A helical surface crowded with lysines and glutamates is an awkward thing to bind. Opposite charges sit side by side, so a group that suits one residue may repel its neighbor, and every polar atom that gets buried needs a partner to replace the water it loses. The S23 ribosomal protein presents such a site, with a few leucines, a valine and a tryptophan among the charges.

The target sequence is: MDNLLVWKKAHELTLKIYEATKDFPRDELFGLTSQMRRASTSIPCNIVEGKARGSSKEFKRFLLIARGSLEELKYQIMLSKDLNYIDEEKHDVLQEKAKEVGRLLNGLMVSVDKSGK

The starting binder is an antibody Fv: VH: EVKLEESGGGLVQPGGSMKLSCAASGFTFRYYIMDWVRQSPEKGLEWVAEIYPYLMPDAIHYAESVKGRFTVSRDDSKSSVYLQMNSLRAEDTGIYYCSGGAGDYWGQGTLVTVSA VL: QVVLTQSPGIMSASPGEKVTITCSASSSVHSMYWFQQKPGTSPKLWIYSTSGLASGVPARFRGSGSGTSYSLTISRMEAEDAATYYCQQDSDDTITFGGGTKLEIK

A model of the two together, with the target as the first chain:
């Protein structure tokens, strides 16, 4: 069930990103708004796709892609605060949820390595 | 504005059945994980059941105390989640809340009293 | 299943006092969530994922911890902080709450 919990937390983060970007300036619609939504959705999507591939090696490859998207998103959350699109409270909530996803992803990758046959 | 509204509570005898409903509005319901949480003076808050979005249709979880007796379901066309409660016991008495968005949204609750 | 034990169960604090509520987990958890509830109202998510203050939560609140030990701290108690606080964790296929800490103002 570890991959379901990681998916759950990544999905919840994605929904919070859509909520947070809802009121971004329209100039960002195809900029930061679109990029953050894409980076956030990439996380749960890669978890499910990697799982569906059926091998531990492929699963880990997709989990690494998910972790890369998560780091991109963490930067974009910080940038959103620095641009005053979100306040400190929203920024802190999003960053803490992103860190939680990161811990769960890292734990899942360790688990996948141990099953690595 | 997000709104969650529970209904269907009331008085029921031990061994009886009851179905709770939660109607949602103000968000895109079909994407959200939904939970039932109950509260009593003796136990405080107690998670009951969780149902995932249609993308994960087999992900339904129950607290051990209600497993086999309660069934959670959802109808995305009506933006509603349901809790079918069977074989009710005195310890099931409490206020039942519908919750969404990992605890971001809560209804006002509906009282269930299981008493002879 | 992870059991959360909150301490104390009930406490009182005078205005301006520092308040610490603890939540101990029976096994390591990834993060802790905190809810505030006042009489006659539904719970409100107060602290996300260990330390993230929800929107509108005063800066005097702080969440911290890791592993099996978590806390909610109020740097200076105010009358409006009187409420019951619950910790909550999400693990595997279960969610559990602590038993609650009723915080009263003196």
């Amino acid at each position: 069930m570890d991959n379901l919990l990681v998916w759950k937390k990544a999905h919840e983060l994605t929904l919070k990103i859509y909520e947070a970007t809802k009121d971004f300036p329209r100039d960002e619609l195809f900029g930061l708004t679109s990029q953050m939504r894409r980076a956030s959705t990439s996380i749960p999507c890669n978890i499910v796709e990697g799982k569906a591939r059926g091998s531990s090696k492929e699963f880990k490859r997709f989990l690494l892609i998910a972790r890369g998207s998560l780091e991109e998103l963490k930067y974009q959350i910080m940038l959103s605060k620095d641009l005053n699109y979100i306040d400190e409270e929203k920024h802190d909530v999003l960053q803490e949820k992103a860190k939680e996803v990161g811990r769960l992803l890292n734990g899942l990758m360790v688990s996948v390595d141990k099953s690595g046959k | 504005e997000v709104k969650l509204e529970e209904s269907g509570g009331g008085l029921v005898q031990p061994g009886g059945s009851m179905k709770l409903s939660c109607a949602a509005s103000g968000f895109t319901f079909r994407y959200y994980i939904m939970d039932w949480v109950r509260q009593s003076p003796e136990k405080g808050l107690e998670w009951v059941a969780e149902i995932y979005p249609y993308l994960m249709p087999d992900a339904i979880h129950y607290a051990e105390s209600v497993k086999g007796r309660f069934t959670v379901s959802r109808d995305d066309s009506k933006s509603s989640v349901y809790l079918q409660m069977n074989s009710l016991r005195a310890e099931d008495t409490g206020i039942y809340y519908c919750s969404g968005g990992a605890g971001d949204y809560w209804g006002q609750g509906t009282l269930v009293t299981v008493s002879a | 299943q992870v059991v959360l034990t909150q301490s104390p169960g009930i406490m009182s604090a005078s205005p301006g006092e520092k308040v610490t509520i603890t939540c101990s987990a029976s096994s390591s958890v990834h993060s802790m969530y905190w809810f505030q509830q006042k009489p006659g109202t539904s719970p409100k998510l107060w602290i996300y994922s260990t330390s993230g203050l929800a929107s509108g939560v005063p800066a005097r609140f702080r969440g911290s911890g890791s592993g099996t030990s978590y806390s909610l701290t109020i740097s200076r108690m105010e009358a409006e902080d009187a409420a019951t606080y619950y910790c909550q964790q999400d693990s595997d296929d279960t969610i559990t709450f602590g038993g609650g800490t009723k915080l009263e103002i003196k």

The structures and binding effects that follow may look plausible, but all are computed and none is measured. Numbering runs sequentially along each chain, with no antibody scheme. Binder residues carry VH or VL, and unprefixed residues belong to the target.

At the outset, VH lies along the target's first helix, from L4 to K16, while VL reaches K8, K9 and K16 and a second stretch from V93 to L104. Each trial modifies the best design so far and is compared with it.

The first trial is VH P53D, replacing a CDR-H2 proline that only grazes H11. The variant is expected to be a much weaker binder, and the starting design stays. No reliable bound structure emerges. Proline restricts the backbone, so it may be holding this loop in shape, and aspartate also brings a charge that is costly to bury.

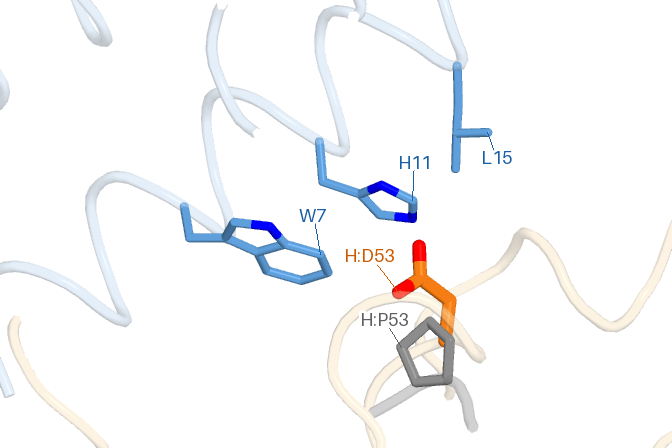
VH P53D overlaid on the earlier design's pose near W7, H11 and L15, with the old side chain gray, the new one orange and target residues blue. Here and below, any dashes link polar atoms that lie close in one sampled model; a bond that most other predictions lack is treated as absent in the text.

Trial 2 combines VL H30N and VL S51H. The CDR-L1 histidine rests on L104 and makes a backbone hydrogen bond with R103, while the CDR-L2 serine hydrogen-bonds to E96. Predicted binding is improved, and both changes are carried forward. Asparagine keeps the contacts of the residue it replaces. VL H51 preserves the bond to E96 and also lays its ring against that residue, a possible source of the gain, though this trial cannot separate the changes.

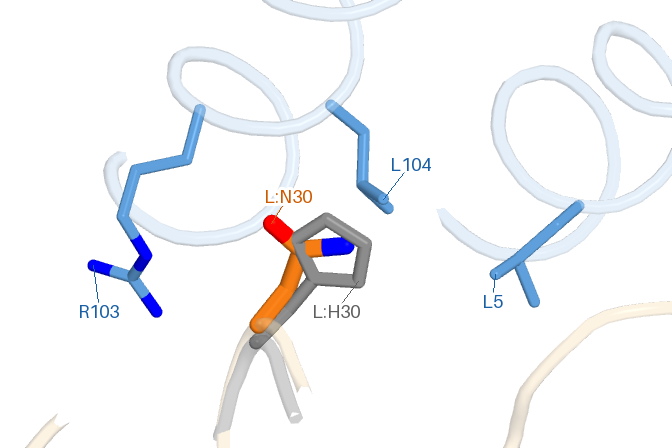
VL H30N with target residues L5, R103 and L104.

Trial 3 makes VH Y31F and VL S31T. The CDR-H1 tyrosine has a backbone hydrogen bond with H11, and the CDR-L1 serine both touches and hydrogen-bonds to E100. Predicted affinity falls sharply, so neither is kept. Phenylalanine retains the H11 bond, but threonine touches E100 without bonding to it, and VL Y33 switches a hydrogen bond from K97 to K9. Threonine's extra methyl may disturb this polar cluster, although such modest shifts hardly explain so large a loss.

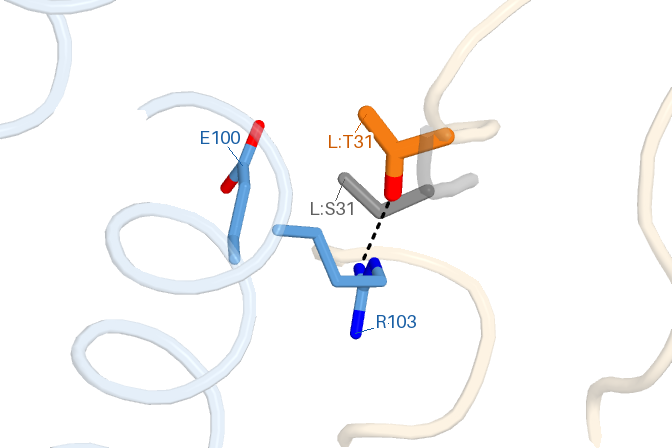
VL S31T with target residues E100 and R103.

In trial 4, VH Y52F removes the hydroxyl from a CDR-H2 ring that sits against L4, W7 and K8. This is expected to enhance affinity, and the variant becomes the best design so far. Phenylalanine touches the same residues. Leucine, tryptophan and the hydrocarbon stem of lysine make a greasy patch, where the hydroxyl probably paid to shed water and got no hydrogen bond in return.

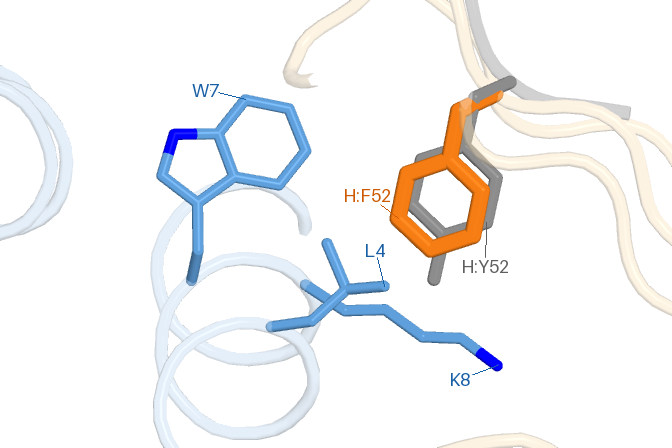
VH Y52F with target residues L4, W7 and K8.

Trial 5 puts that hydroxyl back with VH F52Y and adds VL G52A and VL D92S. The CDR-L2 glycine just brushes V93 and E96. The CDR-L3 aspartate touches M1 and bonds to the backbone of D2, close to that residue's negative charge. The modelled interface deteriorates severely, and the trial 4 design stands. The complex has no dependable pose. Since earlier designs accommodate tyrosine, suspicion falls mainly on the VL changes.

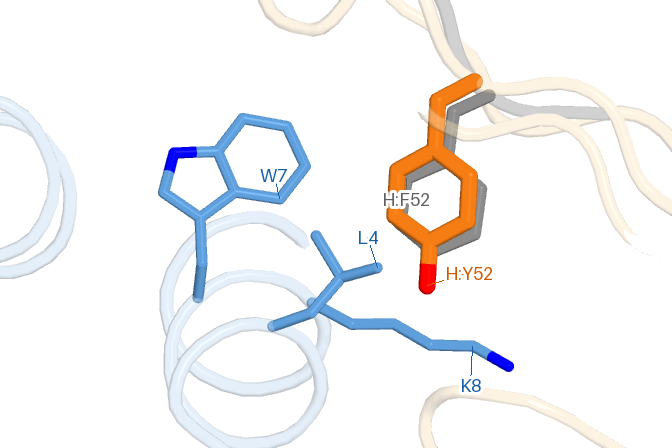
VH F52Y with target residues L4, W7 and K8.

Trial 6 brings together VH A102S, VL Y48F and VL D90E. The CDR-H3 alanine lies against E12, and the framework tyrosine against K16 and V93. The CDR-L3 aspartate touches L5 and forms salt bridges with K8 and K9, but sits near the like charge of E12. The result is expected to be a stronger binder, and all three changes join the best design so far.

VH S102 now hydrogen-bonds to K9 and E12, as a hydroxyl can by both accepting and donating. VL F48 settles against V93, E96 and K97. The longer VL E90 keeps the salt bridges and is no longer close to E12. Nearby, VL S49 gains a hydrogen bond to R103, while VL N30 loses its bond there and VL S31 lets go of E100. Better polar pairing is a reasonable explanation, but no single change can take the credit.

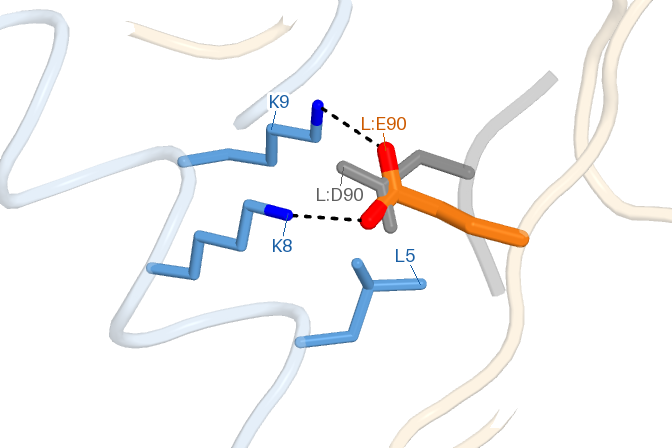
VL D90E with target residues L5, K8 and K9.

Trial 7 tests VH S102G, VL G52F and VL E90R. These replace the serine bonded to K9 and E12, the glycine at the edge of E96, and the glutamate paired with K8 and K9. Predicted binding is greatly reduced, and the set is discarded. With no trustworthy pose, only the chemistry offers clues: arginine would face positive lysines, glycine has no hydroxyl to offer, and phenylalanine needs far more room than glycine.

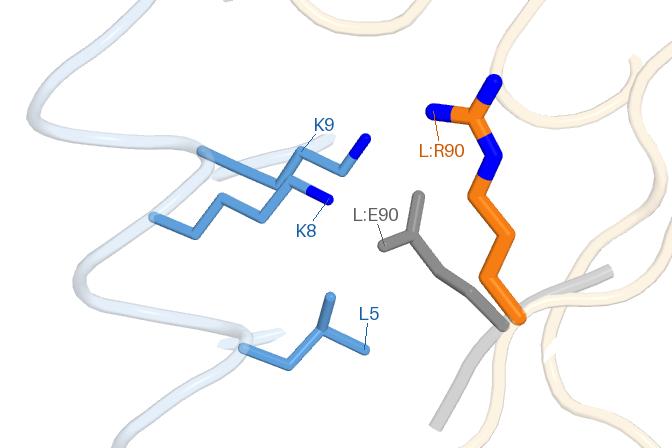
VL E90R overlaid on the earlier design's pose, with L5, K8 and K9.

Trial 8 is VL N30H, restoring histidine where asparagine now touches only L104. Predicted binding is essentially unchanged, so asparagine stays. Histidine makes the same contact. This hints that VL S51H mattered more in trial 2, although the surroundings have changed since then.

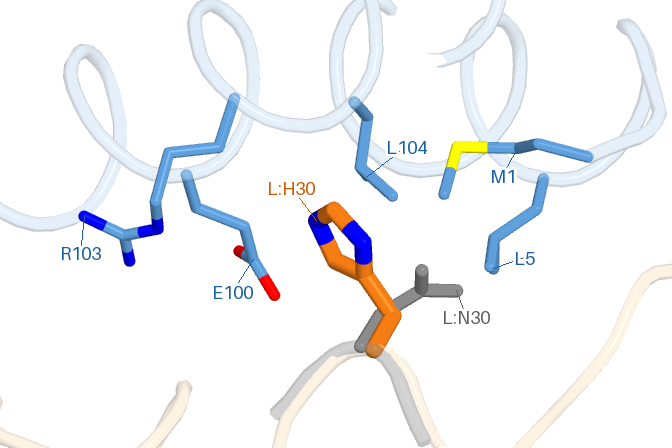
VL N30H with target residues M1, L5, E100, R103 and L104.

Trial 9 pairs VH Y31Q with VL G52N. The tyrosine now leans on L15 as well as bonding to H11, and the glycine still skims E96. Predicted affinity drops steeply, and both are set aside. The variant has no convincing bound arrangement. Glutamine may cover L15 poorly, or the VL loop may depend on glycine's small size and backbone freedom.

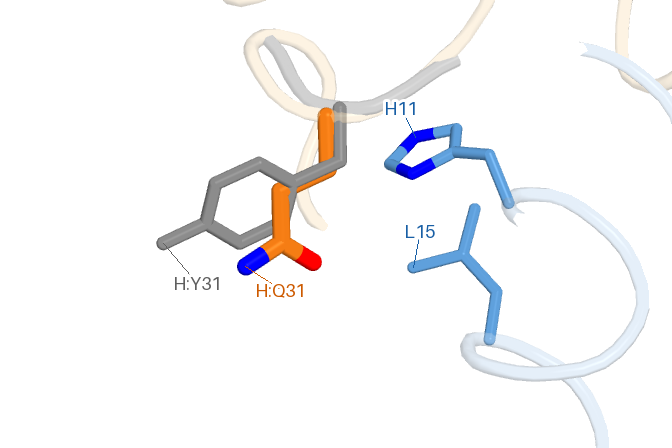
VH Y31Q with target residues H11 and L15.

Trial 10 makes VH F52L, VH Y105F and VL D92P. The phenylalanine covers L4, W7 and K8, while the CDR-H3 tyrosine has no lasting target contact. The aspartate now touches D2 and L4 and bonds to the backbone of L5. Together the changes are expected to reduce affinity, and none is retained. Leucine reaches the same patch, perhaps less snugly than a flat ring, and VH F105 remains off the interface. Proline touches M1 and D2 but gives up the L5 bond, which may outweigh escaping the repulsion from D2.

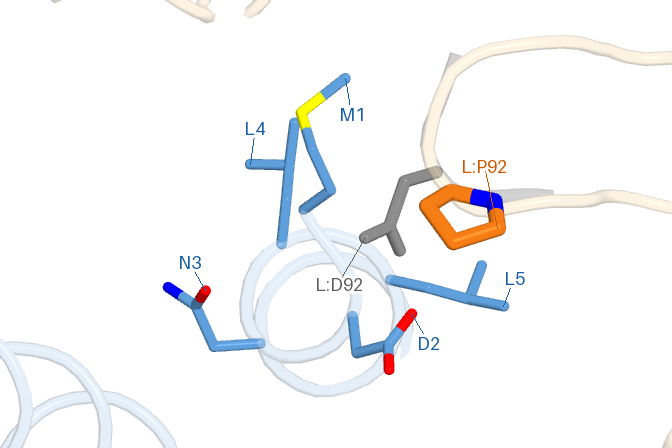
VL D92P with target residues M1, D2, N3, L4 and L5.

In trial 11, VH Y32L replaces a CDR-H1 ring that rests on L15. Predicted affinity holds about level, and tyrosine remains. Leucine scarcely reaches L15, but VH I33 and the VH S102 backbone pick up contacts with E12, which may compensate.

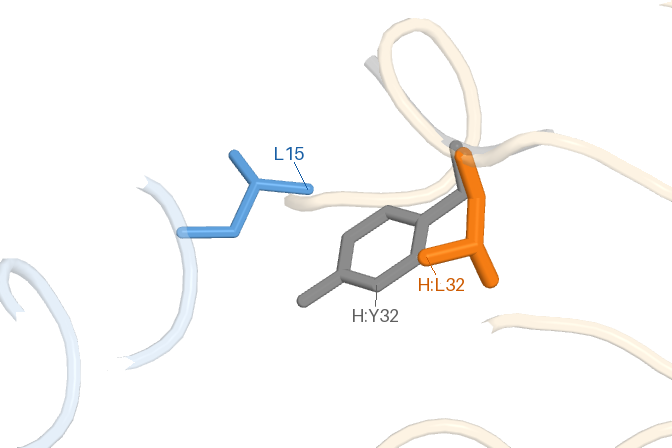
VH Y32L with target residue L15.

Trial 12 combines VH Y31W, VH G101L and VL F48N. The tyrosine engages H11 and L15, the CDR-H3 glycine lightly touches E12, and the phenylalanine spans V93, E96 and K97. This variant is expected to be a weaker binder and is not kept. Tryptophan preserves the tyrosine's contacts and leucine adds packing on E12 and L15, but asparagine reaches only V93, and VL S49 loses a bond to R103. Reduced coverage of this second stretch plausibly outweighs the additions.

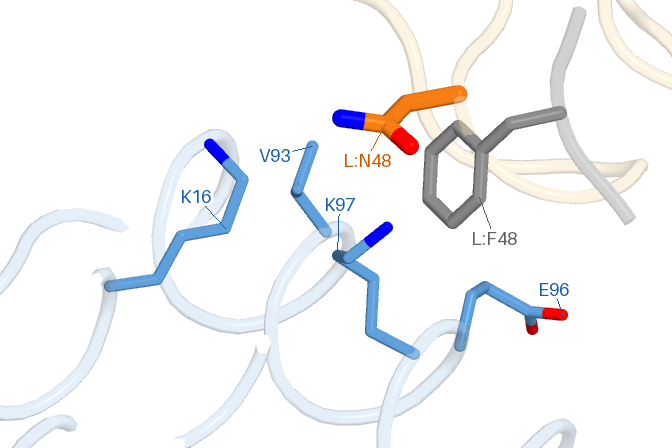
VL F48N with target residues K16, V93, E96 and K97.

Trial 13 changes adjacent CDR-L3 residues with VL E90Y and VL S91I. The glutamate bridges to K8 and K9, and the serine has only a glancing contact with L5. The modelled interface deteriorates badly, leaving the best design so far in place. Tyrosine lies against L5 and K8 but forms no salt bridge, isoleucine finds no stable contact, and VL D92 loses its hold on D2, L4 and L5. As in trial 7, removing the acid beside the lysines is a likely cause.

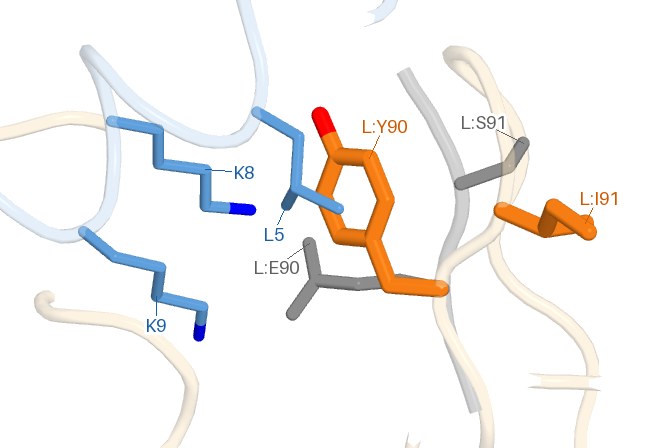
VL E90Y and VL S91I with target residues L5, K8 and K9.

Trial 14 introduces VH D104R, VL S49E and VL S91N. The CDR-H3 aspartate forms a salt bridge with K16, the CDR-L2 serine touches E100 and hydrogen-bonds to R103, and VL S91 grazes L5. Predicted binding is much reduced, and the changes are dropped. Arginine finds a salt bridge with E19 but sits near positive K16. Glutamate lands beside negative E100 and loses the R103 bonds, while asparagine still only grazes L5. Repulsion from like charges probably overwhelms the new pairing.

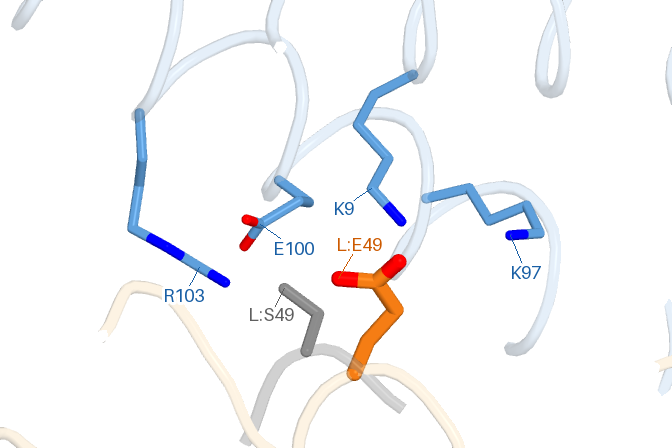
VL S49E with target residues K9, K97, E100 and R103.

Trial 15 makes VL N30I and VL G52R, at the asparagine touching L104 and the glycine bordering E96. Predicted affinity falls a long way, and neither change is adopted. Isoleucine still meets L104, and arginine lies against the target's D92 and E96 without forming a salt bridge. Meanwhile VH S102 loses its K9 bond, and VL F48 and VL S49 lose some packing, suggesting that the added bulk displaces the binder.

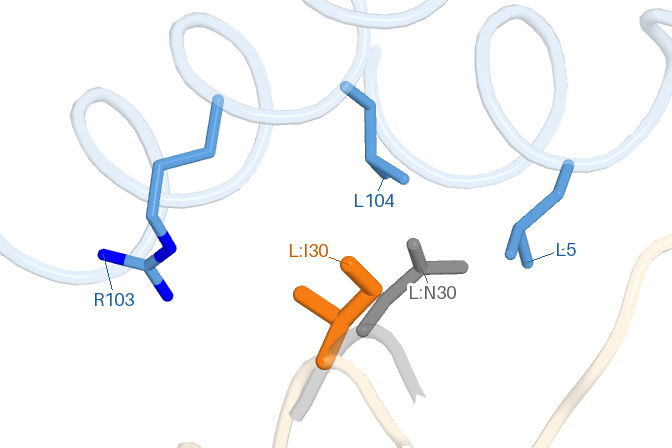
VL N30I with target residues L5, R103 and L104.

The best design overall is the one from trial 6, expected to be a much stronger binder than the start, with a confidently modelled interface. It carries VH Y52F and A102S, together with VL H30N, Y48F, S51H and D90E.

Its sequence is: VH: EVKLEESGGGLVQPGGSMKLSCAASGFTFRYYIMDWVRQSPEKGLEWVAEIFPYLMPDAIHYAESVKGRFTVSRDDSKSSVYLQMNSLRAEDTGIYYCSGGSGDYWGQGTLVTVSA VL: QVVLTQSPGIMSASPGEKVTITCSASSSVNSMYWFQQKPGTSPKLWIFSTHGLASGVPARFRGSGSGTSYSLTISRMEAEDAATYYCQQESDDTITFGGGTKLEIK

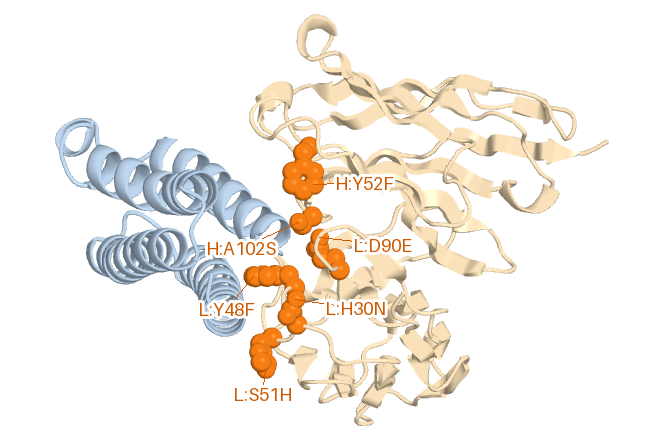
The whole final complex, with the target pale blue, the binder pale orange and side chains that differ from the start as orange spheres.

For this target, the predictions favor nonpolar rings on the greasy patches: phenylalanine at VH 52 against L4, W7 and K8, the only gain traced to a single change, and at VL 48 over V93, E96 and K97. They favor acids facing the lysines, with VH E50 at K8, VL E90 at K8 and K9, and VH D104 at K16. Small hydroxyl-bearing residues suit the spots where opposite charges meet, as with VH S102 between K9 and E12 and VL S49 beside E100 and R103. Tyrosine at VH 31 and aspartate at VL 92 look worth keeping, while VH 32 accepts leucine and VL 30 takes asparagine or histidine.

The predictions disfavor aspartate in place of VH P53, and new charges that reach toward an opposite partner while landing beside a like one. Every variant replacing VL G52 also has much weaker predicted binding, though always alongside other changes, so glycine is the cautious choice there.